Reading a nanobody interface with ferredoxin CarAc

The target is ferredoxin CarAc from the Bacteroidota/Chlorobiota group, possibly a single domain of it: MQNEYVKICKMEDIKEGIGQRFDIDDENEAAVFKIGDEYYAVDNVCPHNHNAKIYKGDLQDKHVTCPVHGYRFSLLTGEQPDKPGCRLRIFEIKIDGGFLYIKKPGRKIFDFHF

The starting binder is a nanobody of 120 residues: EVQVVESGGGLVQPGGSLRLSCAASGFKNGFSSYLWGWYRQAPGNQHERVAIISPNGLTEYPDSVKGRFTISRDNAKNTGYLQMNSLKSEDTAVYYCAAWDATYPDLVYWGQGTQVTVSS

Computed backbone of the complex, before any changes:
Amino acid sequence: MQNEYVKICKMEDIKEGIGQRFDIDDENEAAVFKIGDEYYAVDNVCPHNHNAKIYKGDLQDKHVTCPVHGYRFSLLTGEQPDKPGCRLRIFEIKIDGGFLYIKKPGRKIFDFHF
Amino acid sequence: EVQVVESGGGLVQPGGSLRLSCAASGFKNGFSSYLWGWYRQAPGNQHERVAIISPNGLTEYPDSVKGRFTISRDNAKNTGYLQMNSLKSEDTAVYYCAAWDATYPDLVYWGQGTQVTVSS
Repeated sequence: MQNEYVKICKMEDIKEGIGQRFDIDDENEAAVFKIGDEYYAVDNVCPHNHNAKIYKGDLQDKHVTCPVHGYRFSLLTGEQPDKPGCRLRIFEIKIDGGFLYIKKPGRKIFDFHF
Repeated sequence: EVQVVESGGGLVQPGGSLRLSCAASGFKNGFSSYLWGWYRQAPGNQHERVAIISPNGLTEYPDSVKGRFTISRDNAKNTGYLQMNSLKSEDTAVYYCAAWDATYPDLVYWGQGTQVTVSS
């Protein structure tokens, strides 16, 4: 079922300001960041370049910079604040019993062919 | 087709409160993965985002409304809310709900807007 949560790690395993990579399922991987008391789970694959891995990106002001071409994404919204463009996917998380879980992404949107 | 519809606008005196609702429909997988945002536009001004809430419950507000406005969501009802307290004449605007699927973020869904007027 596409709504299942995957156990990722203990909350204490996530270090402040350091991105970590986790597999969610066969098709999706997440970059996880801790900033203060808040946790962020985003797509680890940059939408502009599939070889670029977001967990390696620099953090500033709750934004991550893609390490290959320098695109910046909000960890809160996935938006690029300086220019229109692709949005970074944001994954749902749950914290339960001291562990961090990520919800597997929902089903596809319909393709529209004109 | 996903649609969002705002409600709860109206006329209120300075210092008063209003609660706006943004109801979503037309989905197959529910709205738990959605971001919800509230924007406003006064005549002659550009759009201003006044609140956003992530699927994970994280929120952000500009200084102009921080401490007075509170965004929330009810995933079981597919509804986002904006509680507006201590309203000022400067808050007079058309308020728009925007939402998008954080995991499939190609499209942003906008409501048609609801008027909020703060006046004696």

Numbering runs sequentially along each chain, without an antibody scheme. The site consists mostly of target loops, around Leu76 and Thr77, from Arg87 to Glu92 and from Pro105 to Lys108, with strand residues such as Tyr40, Glu79 and Ile93 alongside. The binder meets it mainly through its variable loops, CDR1, CDR2 and CDR3. All structures and binding effects here are predictions, not measurements, and may be mistaken. Each round is compared with the current lead, initially the starting binder.

In round 1, the CDR2 replacement Ser54→Pro is computed to be strongly unfavorable. Serine rests against target Leu76, whereas the variant cannot be placed reliably. Proline restricts the backbone and removes its amide hydrogen, which may distort the loop.

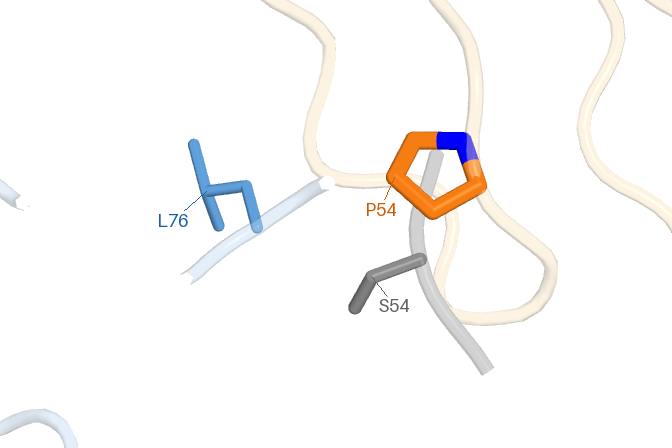
Ser54→Pro beside target Leu76, with the old side chain gray, the new one orange and the target blue. In every panel, a dashed line is a polar contact in that particular model; a bond that most other predictions lack is treated as absent in the text.

Round 2 makes Tyr104→Trp in CDR3, which is computed to be unfavorable. Tyrosine lies along target Gly106, Arg107 and Lys108 and hydrogen bonds to the Gly106 backbone. Tryptophan gives no dependable pose, perhaps because it is bulkier and lacks the hydroxyl.

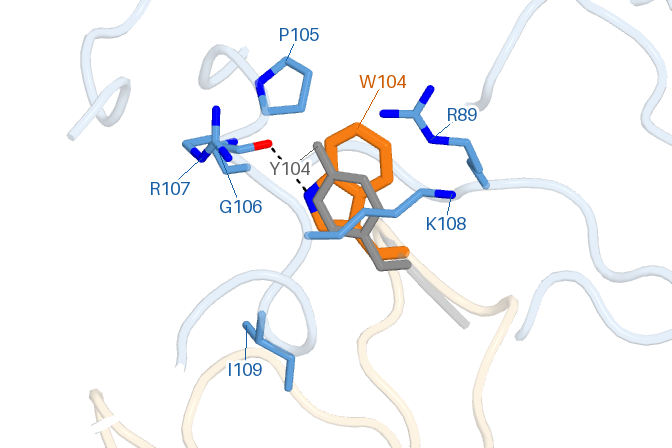
Tyr104→Trp with target Arg89 and the stretch from Pro105 to Ile109.

Thr103→Val, in round 3, is computed to be strongly favorable and enters the current lead. This CDR3 residue still touches target Phe91 and Pro105 and gains a backbone hydrogen bond to target Arg89, although binder Ser32 loses its bond to target Lys103. Exchanging a hydroxyl for a methyl preserves the branched shape and may let the loop settle differently.

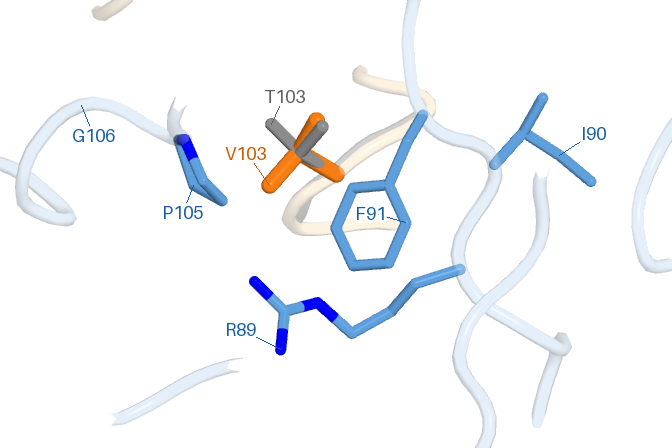
Thr103→Val among target Arg89, Phe91 and Pro105.

Round 4 pairs Trp100→Glu with Val103→Tyr in CDR3, and the result is computed to be strongly unfavorable. Tryptophan lies against target Glu79 and Arg87; glutamate forms a salt bridge with Arg87 but brings like charge near Glu79. Binder Tyr103 trades the bond to target Arg89 for bonds to the target backbone at Glu92 and Lys103, while binder Tyr104 loses target Gly106 and Arg107. Repulsion, crowding or both could be responsible.

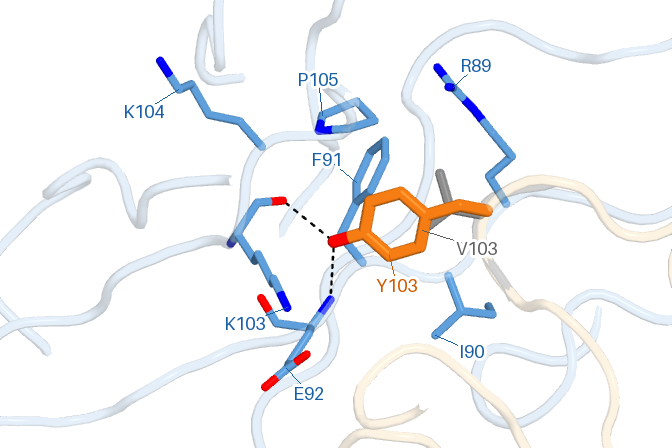
Val103→Tyr with target Phe91, Glu92, Lys103 and Pro105.

Together, Asn56→Trp and Val103→Glu in round 5 are computed to be strongly unfavorable. In the current lead, Asn56 of CDR2 hydrogen bonds to the target backbone at Phe91 and Ile93, and binder Val103 occupies a nonpolar patch. No trustworthy pose emerges, so bulk at the first position and charge at the second are only suspects.

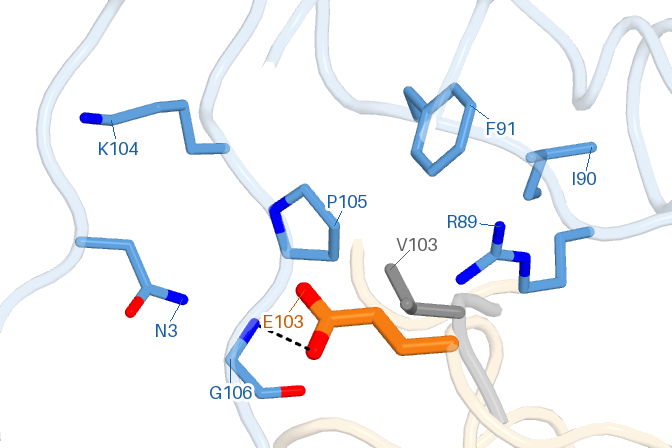
Val103→Glu near target Arg89, Phe91 and Pro105.

Round 6, Leu58→Gln in CDR2, is computed to be about neutral, and leucine stays. Glutamine keeps contact with target Tyr40 and Leu76, loses target Glu38 and hydrogen bonds to the backbone of target Tyr39. The polar gain may offset the lost packing.

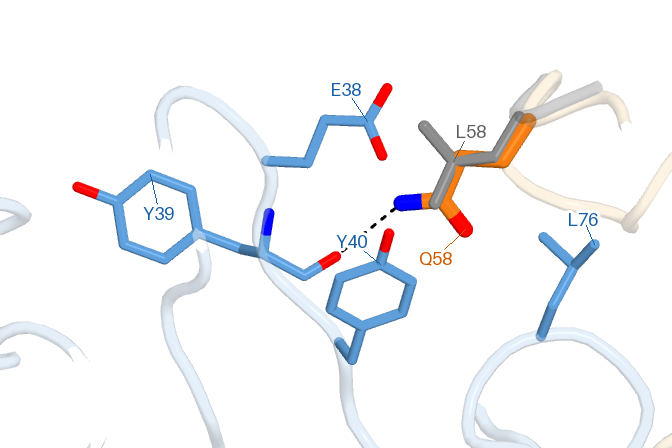
Leu58→Gln with target Glu38, Tyr39, Tyr40 and Leu76.

Round 7 combines Trp36→Ile in CDR1 with Asp106→Ser in CDR3. The pair is computed to be favorable, and both are carried forward. Binder position 36 has no persistent target contact before or after, and serine gives up the aspartate's salt bridge to target Lys108. The contacts do not explain the gain, and neither replacement can be credited alone.

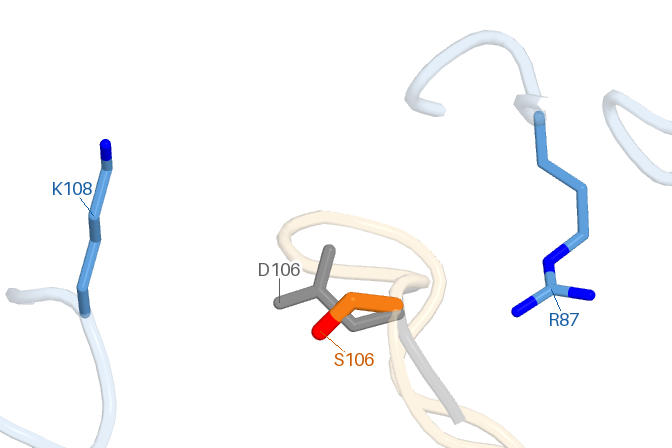
Asp106→Ser with target Arg87 and Lys108.

In round 8, the CDR1 replacements Ser32→Arg and Leu35→Trp are computed to be strongly unfavorable. Serine hydrogen bonds to target Glu92 and leucine leans on target Thr77, but the variant's placement is uncertain. Both new side chains are larger, and either may lack room.

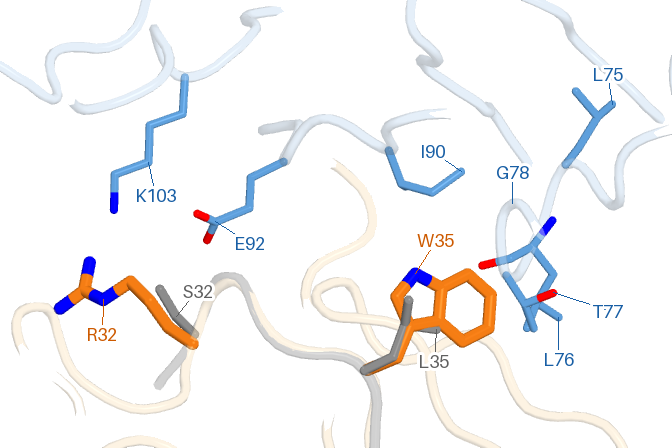
Ser32→Arg and Leu35→Trp laid onto the earlier pose, near target Thr77, Glu92 and Lys103.

Round 9 tries the reversal Val103→Thr, which is computed to be roughly neutral, so valine remains. Threonine keeps the backbone bond to target Arg89 and the contact with target Pro105, and adds target Phe91. Binder Asn29 and Pro105 also reach target Gly106 and Arg89, respectively. Set beside round 3, this suggests that valine's advantage depends on context, fading when threonine supports the same backbone bond.

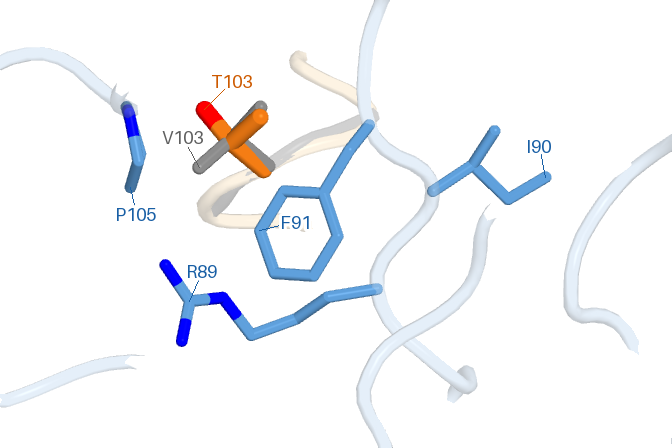
Val103→Thr with target Arg89, Ile90, Phe91 and Pro105.

Ser33→Tyr in CDR1, the replacement of round 10, is computed to be strongly unfavorable. Serine only grazes target Glu92, while tyrosine reaches target Lys103. However, binder Ser32 loses its bond to target Glu92, and binder Ala102 its packing against target Ile90. The ring seems to gain its contact by disturbing others.

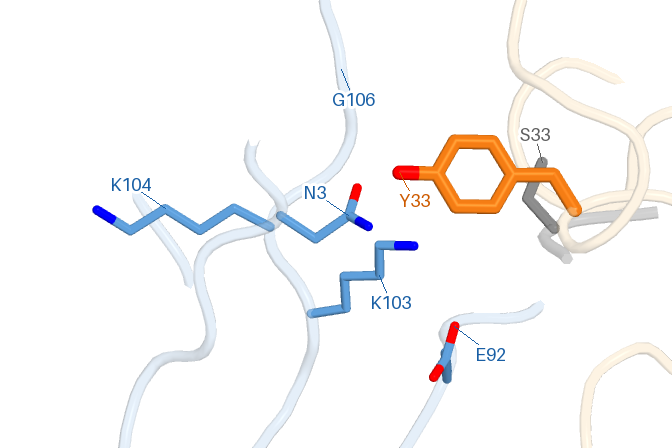
Ser33→Tyr near target Glu92 and Lys103.

Round 11 introduces Trp100→Ile and Pro105→Arg in CDR3, a combination computed to be strongly unfavorable. Both original residues press against target Arg87, which also hydrogen bonds to the proline's backbone. The variant has no convincing pose; losing the broad ring, loosening the loop or adding positive charge near arginine could each contribute.

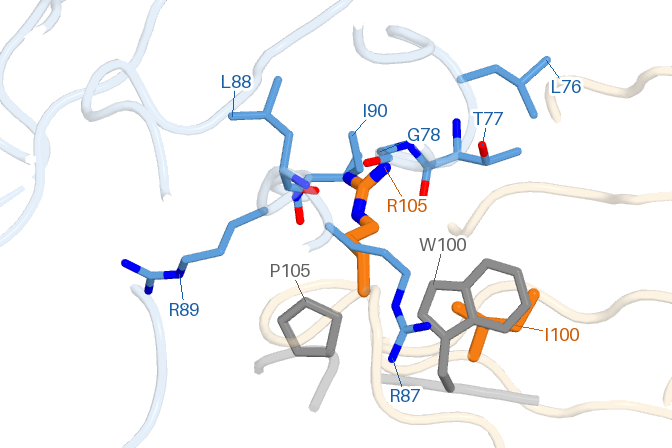
Trp100→Ile and Pro105→Arg laid onto the earlier pose, with target Thr77, Arg87 and Arg89.

In round 12, Ser54→Asn with Val103→Thr is computed to be favorable, and the variant becomes the current lead. Asparagine stays against target Leu76 and adds a hydrogen bond to its backbone. Threonine preserves valine's contacts, and binder Pro105 regains target Arg89. Because Val103→Thr alone is neutral on the same background, asparagine is the likely contributor, its amide reaching farther than serine's hydroxyl.

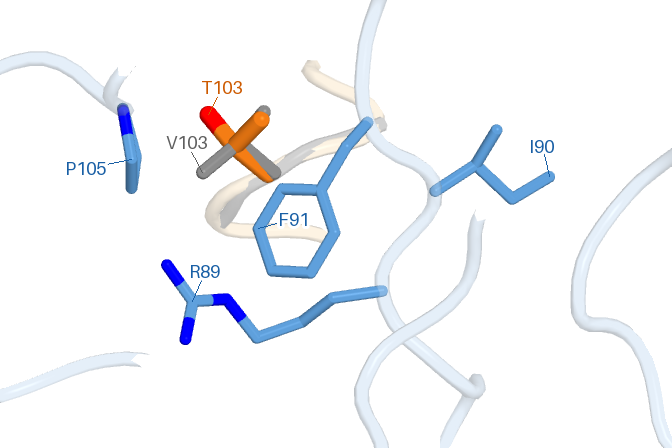
Val103→Thr beside target Arg89, Ile90, Phe91 and Pro105.

Round 13 makes Asn54→Asp and Pro55→Leu in CDR2 and is computed to be strongly unfavorable. Aspartate still touches target Leu76 but loses the backbone bond, plausibly because a carboxylate cannot donate one. Leucine adds target Ile90 to proline's contact with target Glu92, while CDR3 contacts rearrange and binder Ala102 stops packing against Ile90. The two effects cannot be separated.

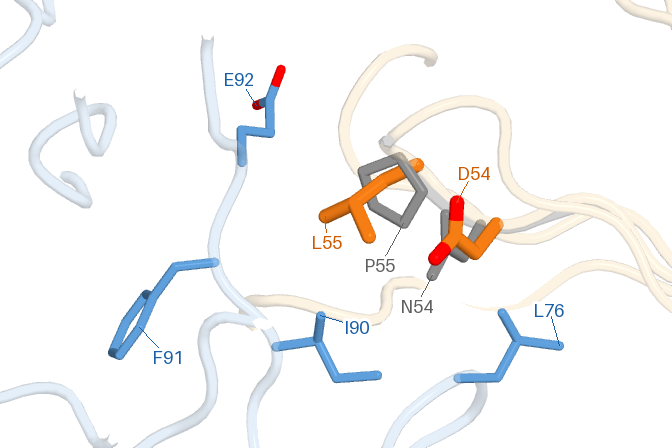
Asn54→Asp and Pro55→Leu with target Leu76, Ile90, Phe91 and Glu92.

The CDR2 pair of round 14, Asn56→His and Leu58→Asp, is computed to be strongly unfavorable. Histidine loses the bonds to the target backbone at Phe91 and Ile93, and aspartate keeps target Leu76 but leaves Glu38 and Tyr40. The binder shifts, and new hydrogen bonds from its Tyr39 and Glu60 to target Glu79 and Ser74, respectively, apparently fail to compensate.

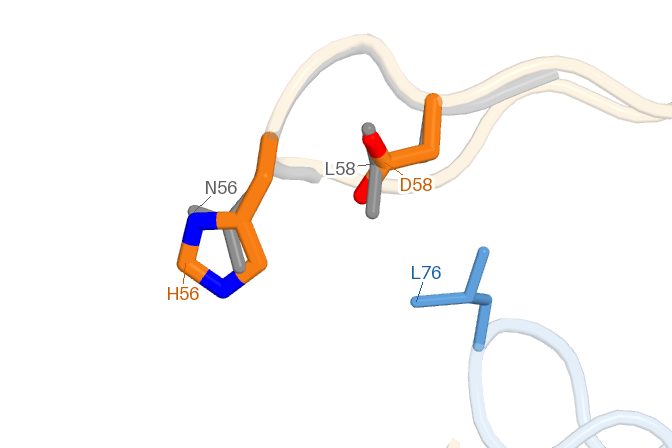
Asn56→His and Leu58→Asp near target Leu76, with the old binder laid onto the new pose.

For round 15, Ser32→Lys in CDR1 plus Ile52→Leu in CDR2 is computed to be unfavorable. Lysine turns the hydrogen bond with target Glu92 into a salt bridge, and leucine retains contact with target Thr77. Yet binder Asn54 and Glu60 lose their packing against target Leu76, and binder Pro105 leaves target Arg89. These losses may outweigh the charge pairing.

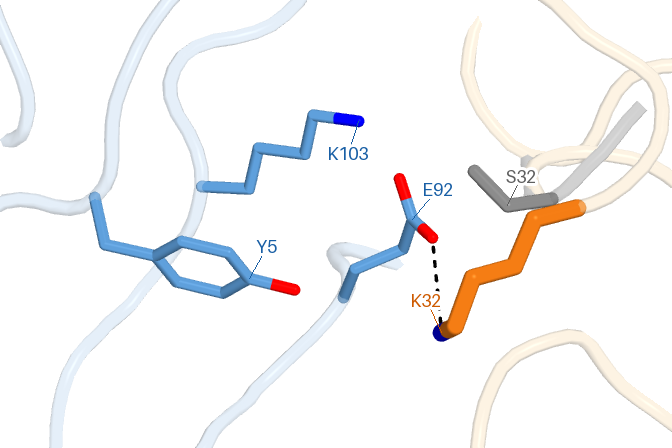
Ser32→Lys with target Tyr5, Glu92 and Lys103.

Round 16 tests Asn54→Trp, computed to be strongly unfavorable. Asparagine's bonded fit against target Leu76 gives way to a complex that cannot be modelled with confidence. The space probably cannot hold so large a ring.

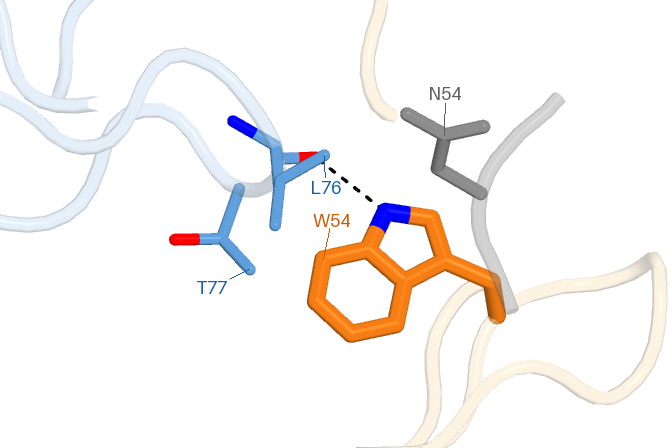
Asn54→Trp beside target Leu76 and Thr77.

Ile52→Phe and Asn56→Asp, in round 17, are computed to be strongly unfavorable. Isoleucine sits against target Thr77 and asparagine bonds to the target backbone, whereas the variant finds no reliable arrangement. Phenylalanine may crowd the surface, and aspartate lacks the amide's hydrogen bond donor.

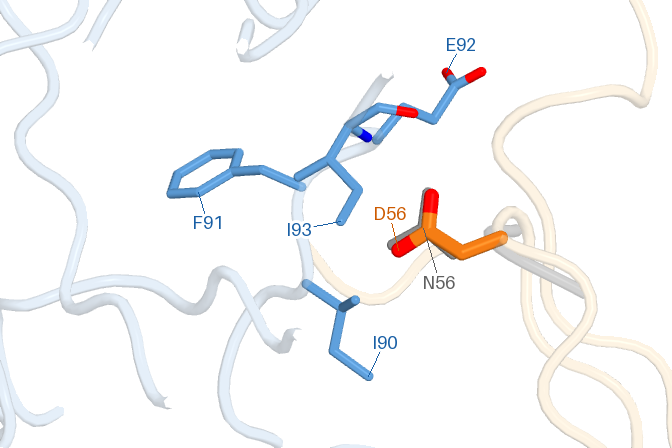
Asn56→Asp laid onto the earlier pose, with target Ile90 through Ile93.

In round 18, Ser33→Asn is computed to be unfavorable. Either residue merely brushes target Glu92, but binder Ser32 loses its bond there, and binder Glu60 and Pro105 part from target Leu76 and Arg89, respectively. As with tyrosine, extra size here seems to act indirectly.

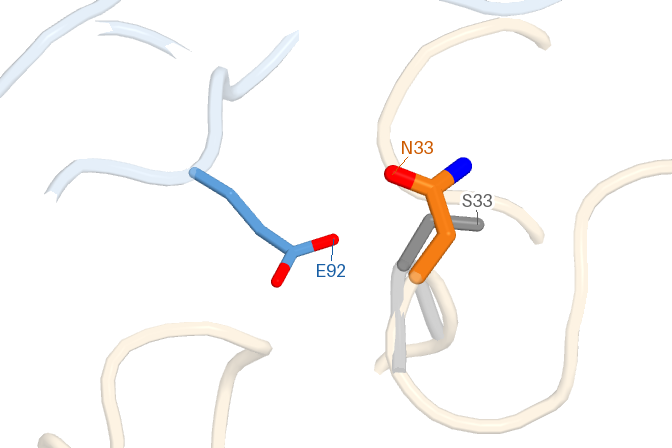
Ser33→Asn beside target Glu92.

Round 19 joins Asn54→Trp to Trp100→Tyr and is computed to be strongly unfavorable. The original residues engage target Leu76, Glu79 and Arg87, but the variant has no credible placement. Since Asn54→Trp alone fares similarly, this says little about tyrosine at position 100.

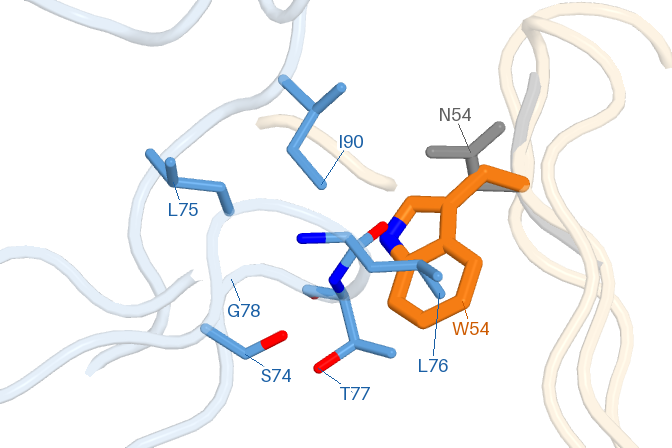
Asn54→Trp laid onto the earlier pose, near target Leu76, Thr77 and Ile90.

The best design overall comes from round 12. It differs from the start by Trp36→Ile, Ser54→Asn and Asp106→Ser, with position 103 back at threonine. It is computed to be strongly favorable relative to the start, with a confidently predicted interface.

Its sequence is: EVQVVESGGGLVQPGGSLRLSCAASGFKNGFSSYLIGWYRQAPGNQHERVAIINPNGLTEYPDSVKGRFTISRDNAKNTGYLQMNSLKSEDTAVYYCAAWDATYPSLVYWGQGTQVTVSS

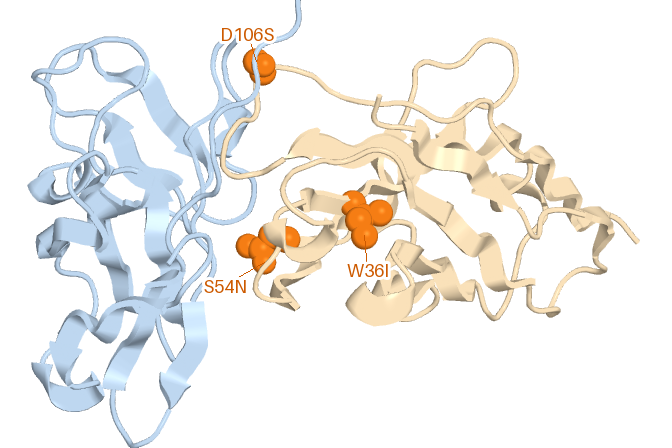
The whole complex, with the target pale blue, the binder pale orange and the side chains of binder Ile36, Asn54 and Ser106 as orange spheres.

The predictions favor a binder that hydrogen bonds to this target's exposed backbone. In CDR2, that means compact amides: Asn54 for target Leu76, and Asn56 for target Phe91 and Ile93. In CDR3, Ala102 pairs backbone to backbone with target Ile90, and Tyr104 bonds to target Gly106. Binder position 103 suits a small branched residue, valine or threonine, with its backbone bonded to target Arg89.

Around these bonds, the favored design keeps the rings of Trp100 and Pro105 against target Arg87, the aliphatic Leu35 and Ile52 against target Thr77, and framework Arg49 paired with target Glu79. Small serines suit binder positions 32 and 33 near target Glu92, while position 58 accepts leucine or glutamine. Binder Ile36 and Ser106 are supported only as a pair.

The predictions disfavor proline or tryptophan at binder position 54, larger residues at 33 and tryptophan at 104. Acidic side chains at 54, 56, 58, 100 or 103 and added bulk at 32, 35, 52, 56 or 103 also look risky, though that evidence comes from paired replacements. On this surface, a new salt bridge is not predicted to rescue a variant that disturbs the surrounding fit.